# Side-chain choices in a minibinder against a MarR family regulator

The target is a MarR family transcriptional regulator from Marvinbryantia, possibly one domain of it.

Target sequence: MVSYQIKRCIDGIAAKYGITGMQSRILTNLLYAEHTGQHVYHRDIEKLFGIRRSTVTSVVSHLEQNGYIVRKQAPGDARLKELVLKEKGRTVAQQMNCAIQEFDASLAGCLSDEEEKQLIAMLKTISQMLNGSSTTHPCRQIHEKQEDDILC

Starting binder, 70 residues: GKFPPARLLELLSELAALVVASAPDPEDPEVIEFRSLYAFIQYFNAPEGETAEQGRRRVDRRIEELRAAQ

Here is the predicted structure of the unmutated complex.
């Protein structure tokens, strides 16, 4: 439930700038790579986001057609197509980054400092439990007992 | 760093990673969307100097950890 709500909010932010969630993810990744001096190729997007080549081709073509990026053939390797931000794409990616940071801050702003600390501690506990647990039927144990001797 | 960390979103993004780890079909469009969302949030808090390939491996490793825990 919460994961769907988070996805919906982020996709909604992207929609304000006229792009899809996947387009926004690609553009913001290109901005990060640009700031760190890294080159991003078409095949890197496939790997980074775990999406099929045909899907990447479609999304990238739309981004290029609408002036967000340009595709450049890498020097010395005709198989490599580099994805490079144009100014329109850079501007939108910067706006997305700021909006995501504002969204995160608004989530924190709903909580006191103590509530935020408690939430972080609870999420870490849940994350650690998932790493250390092999339970496949957590709901089936609800009616067994209410004593703490089960999983101590 | 270059961008302030999205601290609460990073922690909450573990829920998206759980959807991916629990899914029987990695080609399900919904699963693909959640994987891309998880990776996206993780890149906001990437360690300084992390390359795109290193980030992908970190994301993949976490998903496999969650899958193995189930």
């Amino acid at each position: 439930m919460v994961s769907y709500q988070i996805k919906r909010c982020i996709d909604g932010i992207a929609a304000k700038y006229g792009i899809t969630g996947m387009q926004s993810r690609i553009l913001t990744n290109l901005l990060y790579a640009e700031h760190t001096g890294q080159h991003v190729y078409h095949r890197d997007i496939e790997k980074l986001f775990g999406i099929r080549r045909s899907t990447v081709t479609s999304v990238v073509s739309h981004l290029e057609q609408n002036g967000y990026i340009v595709r450049k053939q890498a020097p010395g390797d005709a198989r490599l197509k580099e994805l490079v931000l144009k100014e329109k794409g850079r501007t939108v990616a910067q706006q997305m980054n700021c909006a995501i940071q504002e969204f995160d801050a608004s989530l924190a702003g709903c909580l006191s400092d103590e509530e935020e600390k408690q939430l972080i501690a609870m999420l870490k506990t849940i994350s650690q439990m998932l790493n250390g647990s092999s339970t496949t039927h957590p709901c089936r144990q609800i009616h067994e007992k209410q004593e703490d001797d089960i999983l101590c | 760093g270059k961008f302030p960390p999205a601290r609460l979103l990073e922690l909450l993004s573990e829920l998206a990673a759980l959807v991916v780890a629990s899914a029987p079909d990695p080609e399900d469009p919904e699963v693909i969307e959640f994987r891309s969302l998880y990776a996206f949030i993780q890149y906001f808090n990437a360690p300084e100097g992390e390359t795109a390939e290193q980030g992908r491996r970190r994301v993949d490793r976490r998903i496999e950890e969650l899958r193995a825990a189930q």

The site is mostly helical. The binder's opening loop lies against target Y32, and its helix 1 meets a hydrophobic surface that includes target I6, L107, I120 and L123. Helix 2 crosses target K7, R25 and F49, while helix 3 reaches target K47 and S127.

All structures and binding outcomes here come from a model, and none has been measured. Each candidate carries binder mutations and is compared with the parent sequence, the best design up to that point.

1. L11A with F44L is predicted to strengthen binding. In helix 1, A11 keeps target I120 but gives up target L123; in helix 2, L44 keeps target I100 but leaves target N97. Hydrogen bonds appear elsewhere, to target S127, R52 and R25. Smaller side chains may let the helices settle better, though neither mutation is tested alone. Both are carried forward.

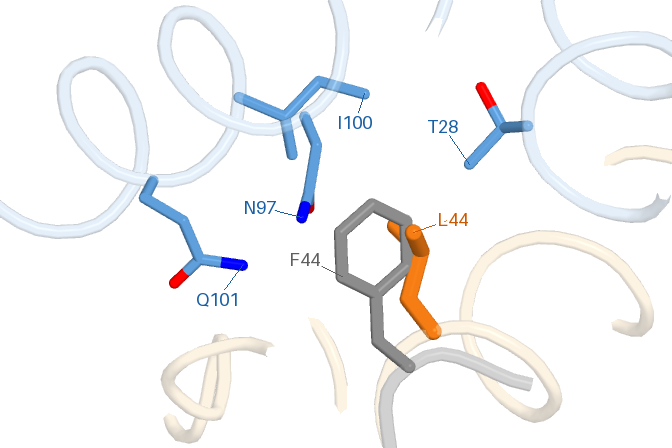
F44L beside target T28, N97, I100 and Q101, with the old side chain gray, the new one orange and target residues blue. The close-ups each come from a single predicted structure, whose polar contacts are dashed; the text follows the consensus of the predictions, so the two can differ.

2. With L37K and A52S, predicted affinity falls sharply. L37 in helix 2 rests against target K7 and R25, whereas lysine keeps only the former contact and probably suffers from the surrounding positive charge. S52 in helix 3 retains a backbone hydrogen bond to target Q38, making it the less likely cause.

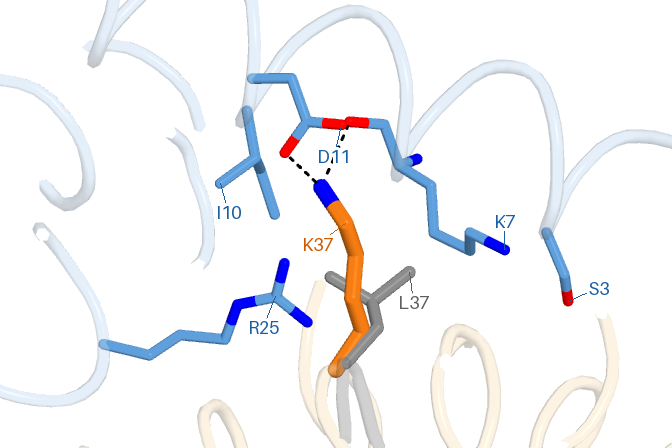
L37K among target S3, K7, I10, D11 and R25.

3. A16I outperforms the parent sequence in silico. The helix 1 alanine offers only a backbone hydrogen bond to target S3, while isoleucine packs against target S3 and I6. The larger hydrophobic group appears to fill unused space, and it is retained.

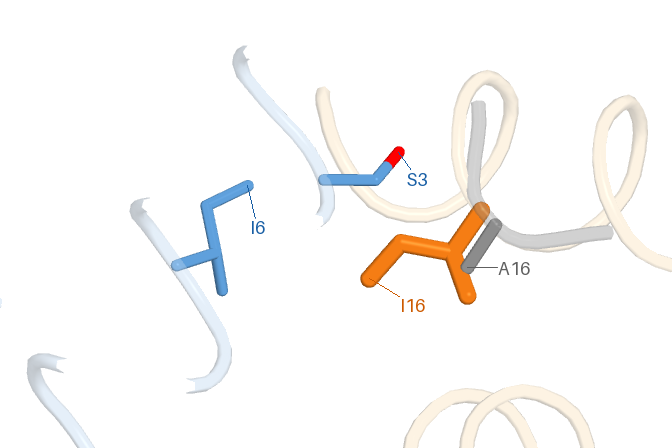
A16I with target S3 and I6.

4. E33W is predicted to weaken binding greatly. E33 in helix 2 forms salt bridges with target K7 and R25, which a bulky, neutral tryptophan cannot replace. The candidate cannot be placed reliably on the target, so this explanation is inferred from the old contacts.

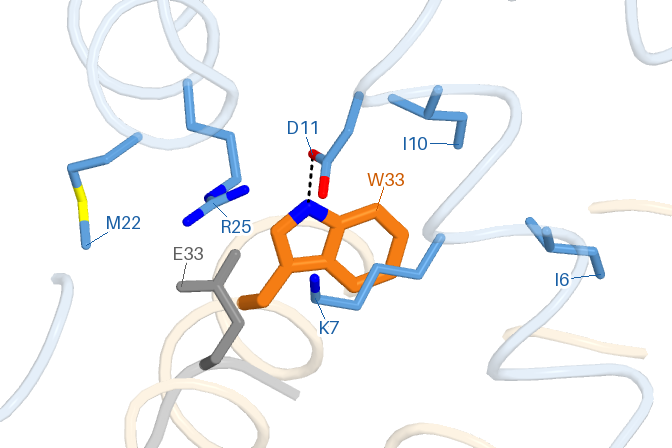
E33W amid target I6, K7, I10, D11, M22 and R25.

5. A6I with I16F leaves predicted affinity about level. Binder I6, in the opening loop, adds contact with target Q101, and F16 covers target S3 and I6 as isoleucine does. Position 16 seems to accept either large hydrophobic group. The parent sequence stays.

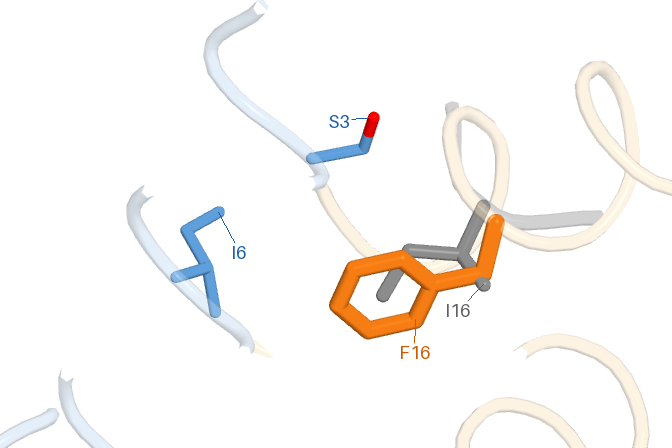
I16F next to target S3 and I6.

6. K2P makes little difference to predicted binding. The loop lysine has no stable partner, while proline lies against target Y32, H35 and T36. These added contacts bring no clear benefit, and the candidate is set aside.

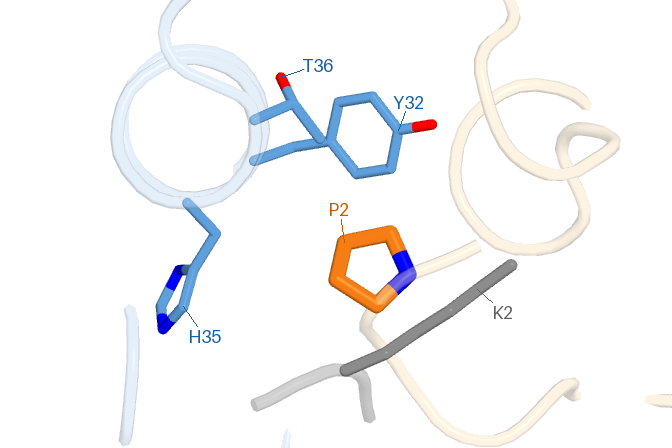
K2P alongside target Y32, H35 and T36.

7. The candidate with L15P and E30D underperforms in silico. Proline loses leucine's snug contact with target V2 and L123 and, lacking a backbone NH, may distort helix 1. In helix 2, the shorter aspartate loses glutamate's hydrogen bond to target Y4. Either loss could matter.

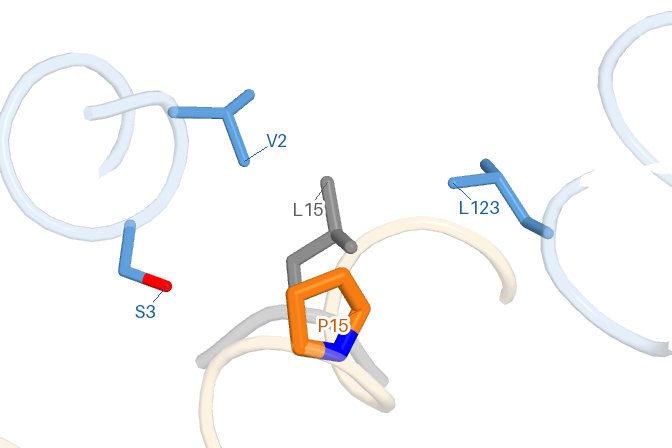
L15P near target V2, S3 and L123.

8. Predicted affinity is lower with A11V and S36F. Both add packing, V11 against target I120 and L123, and F36 against a patch including target M22 and I51. However, helix 2 loses both the S36 hydrogen bond and the E33 salt bridge to target R25. Crowding a charged group while removing its partners plausibly costs more than the packing returns.

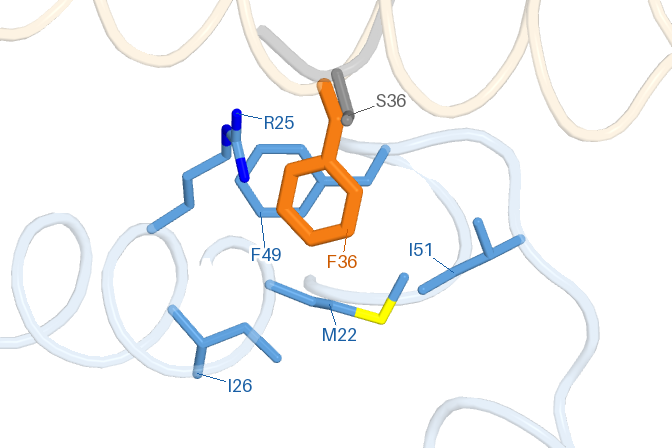
S36F among target M22, R25, I26, F49 and I51.

9. E27A with R62E performs much like the parent sequence in silico. Loop residue 27 trades its salt bridge with target R52 for a backbone hydrogen bond, and residue 62 in helix 3 loses hydrogen bonds to target S127 and N131. The old links appear dispensable, but neither mutation is kept.

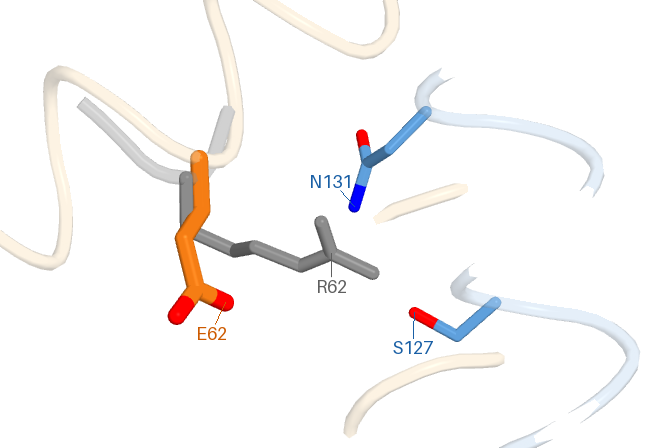
R62E with target S127 and N131.

10. R56D and E65M, both in helix 3, are together predicted to weaken binding. The short aspartate keeps target L48 but loses target K47, while residue 65 only grazes the target in either form. Binder E33 also loses its salt bridge to target K7, so the cost may be partly indirect.

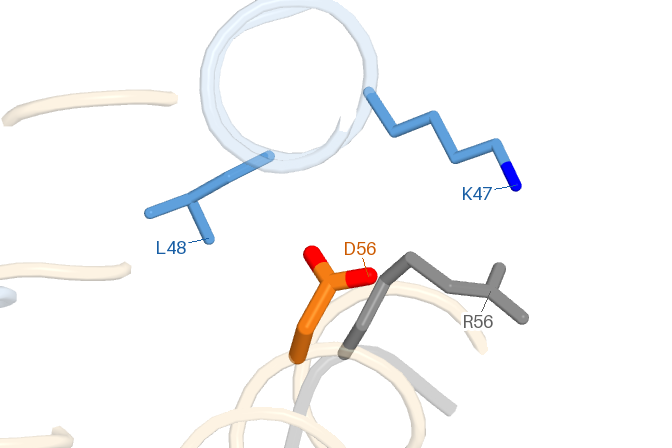
R56D beside target K47 and L48.

11. When L12V is paired with R62T, predicted affinity falls. V12 still meets target I6, while T62 drops the hydrogen bonds to target S127 and N131. Because candidate 9 tolerates that loss, suspicion rests on valine, which is shorter than leucine and less suited to a helix.

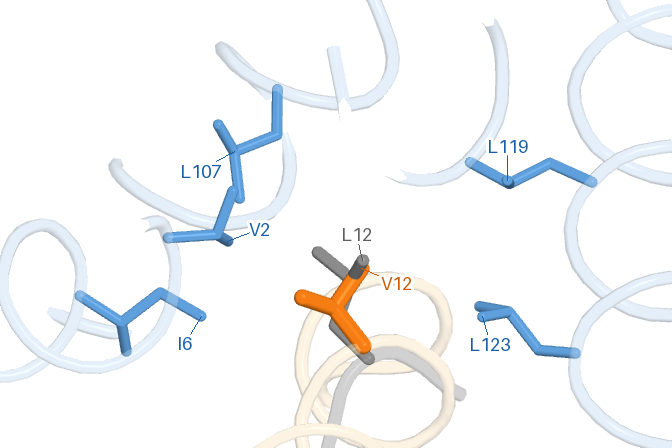
L12V amid target V2, I6, L107, L119 and L123.

12. A6L with Y43L leaves predicted binding essentially unchanged. Binder L6 adds contacts with target I100 and Q101. In helix 2, tyrosine's packing against target L48 and F49 and its hydrogen bond to the target backbone give way to leucine contacts with target N29 and Y32. Gains and losses may cancel, and the parent sequence stands.

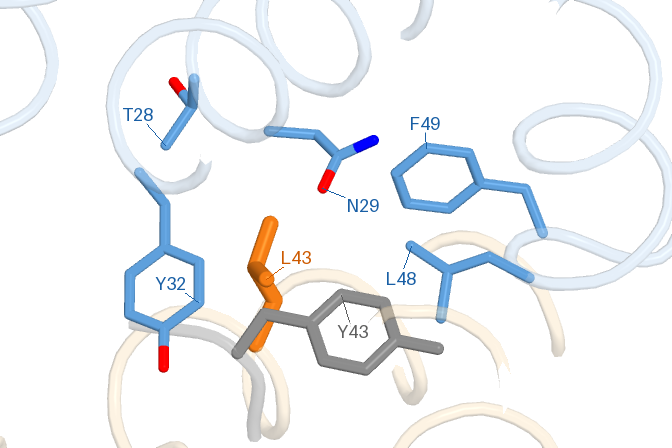
Y43L with target T28, N29, Y32, L48 and F49.

13. With K2P and Y43L together, predicted affinity rises. P2 meets target Y32, H35 and T36, and L43 meets target T28, N29 and Y32. Proline alone is neutral, as is leucine beside A6L, so the two may cooperate around the target tyrosine they share. Both enter the parent sequence.

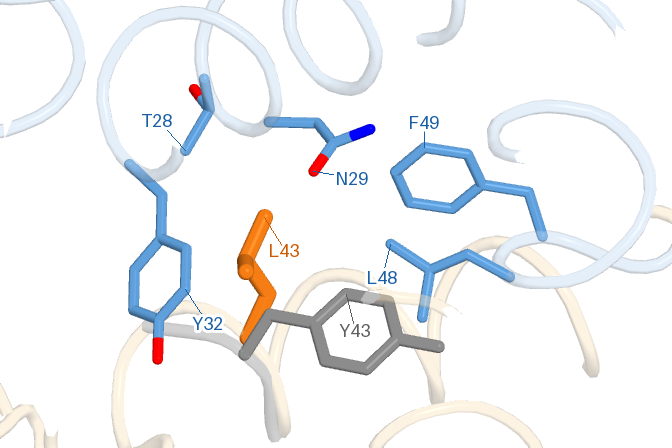
Y43L in this candidate, near target T28, N29, Y32, L48 and F49.

14. I32Y with T51H underperforms in silico. Binder residue 32, in helix 2, shifts from target I51 to target G50, probably sacrificing a good fit between aliphatic side chains. The loop histidine makes fuller contact with target Q38 than threonine does, without rescuing the pair.

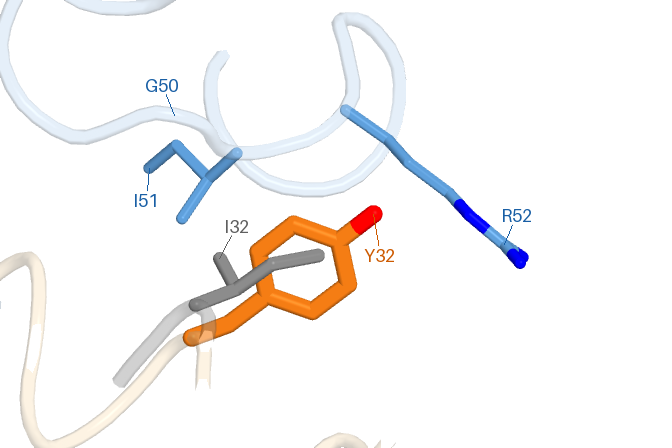
I32Y beside target G50, I51 and R52.

15. P5E and A11E are jointly predicted to weaken binding. Loop residue 5 skims target Q101 and D104 either way, though proline may supply useful rigidity. E11 exchanges target L123 for target K124 and puts a charge beside target I120, a likely mismatch with that hydrophobic surface.

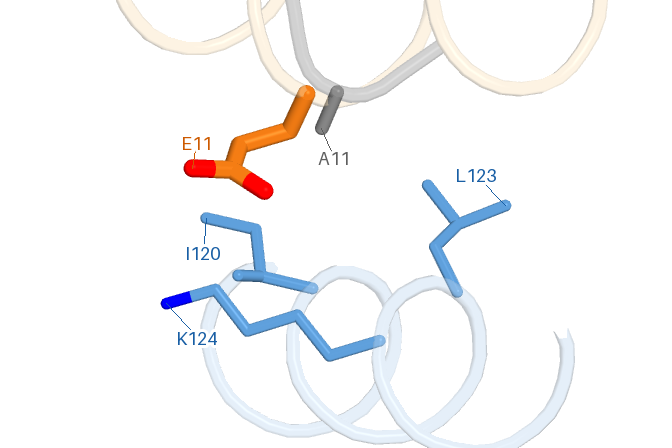
A11E near target I120, L123 and K124.

16. Predicted affinity is much lower with I16S and A69Y. Serine gives up the packing against target S3 and I6, leaving a backbone hydrogen bond as alanine did. Candidate 3 suggests that this matters, although Y69 in helix 3 also loses contact with target N131 and may share the cost.

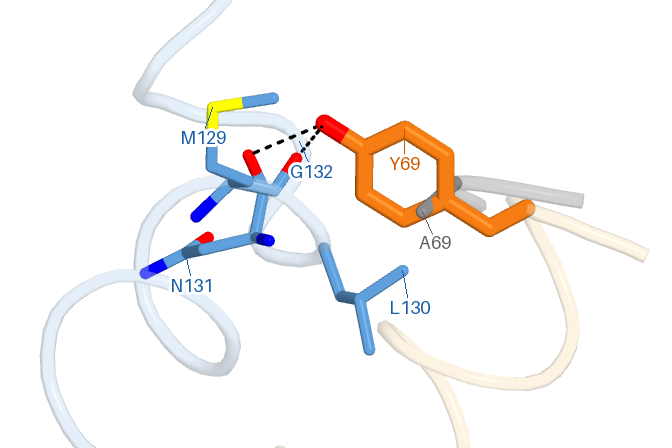
A69Y alongside target M129, L130, N131 and G132.

17. Combining F3Y with I32Q lowers predicted affinity. The loop phenylalanine nestles among target T28, L31, Y32 and N97, but tyrosine meets only target H35, perhaps because its hydroxyl fits poorly there. Binder Q32 still touches target I51, now setting a polar group against a hydrophobic one.

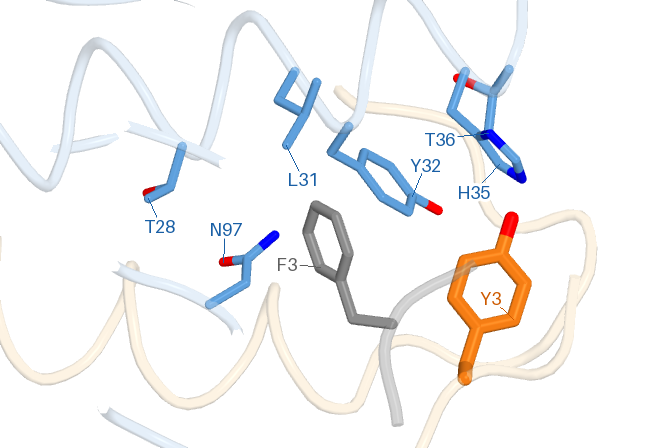
F3Y among target T28, L31, Y32, H35, T36 and N97.

18. E33R with E50G underperforms by a wide margin in silico. Arginine reverses the charge that pairs with target K7 and R25, and glycine may loosen a loop whose backbone bonds to target Y32 and Q38. No dependable bound structure emerges, but candidate 4 points to the loss of binder E33 as the likelier cause.

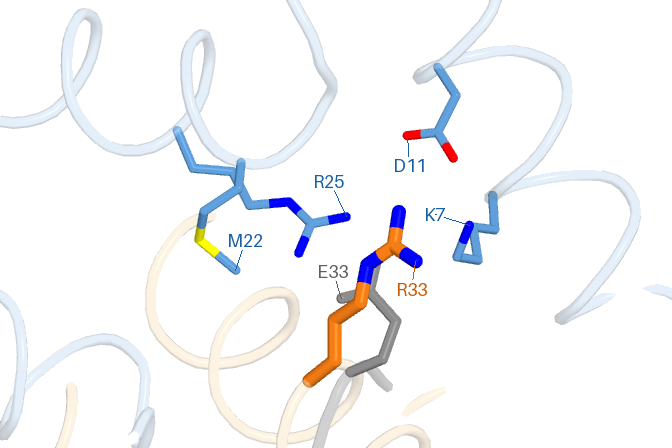
E33R laid onto the parent sequence's pose, with target K7, D11, M22 and R25.

The best design is candidate 13, which carries K2P, L11A, A16I, Y43L and F44L. Its predicted affinity is far higher than that of the starting binder, and its interface is modelled with confidence.

Final sequence: GPFPPARLLEALSELIALVVASAPDPEDPEVIEFRSLYAFIQLLNAPEGETAEQGRRRVDRRIEELRAAQ

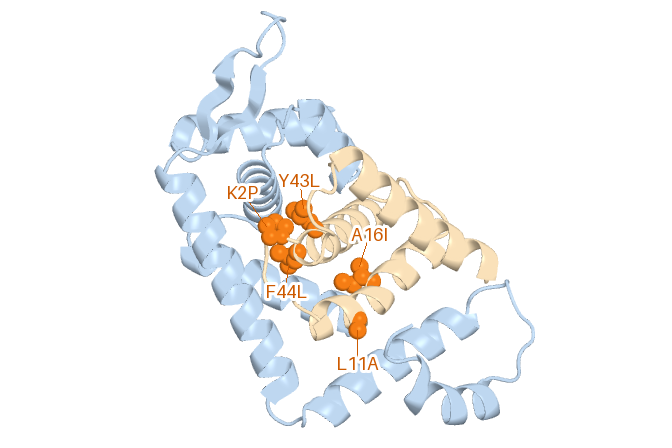
The final complex, with the target pale blue, the binder pale orange and side chains that differ from the start as orange spheres.

The predictions favor a binder with a polar center flanked by hydrophobic packing. At the center, binder E33 pairs with target K7 and R25, supported by a small hydrogen-bonding S36 and an uncharged L37. In helix 1 they favor a large hydrophobic residue at 16, leucines at 12 and 15, and alanine at 11. Binder P2, F3 and L43 gather around target Y32, while binder I32 and L44 supply aliphatic partners for target I51 and I100.

Most of these preferences come from paired mutations, so those at binder positions 16 and 33 are the firmest. The predictions disfavor replacing E33, adding positive charge or aromatic bulk near target R25, putting proline at position 15, and placing polar side chains against the target's hydrophobic patches.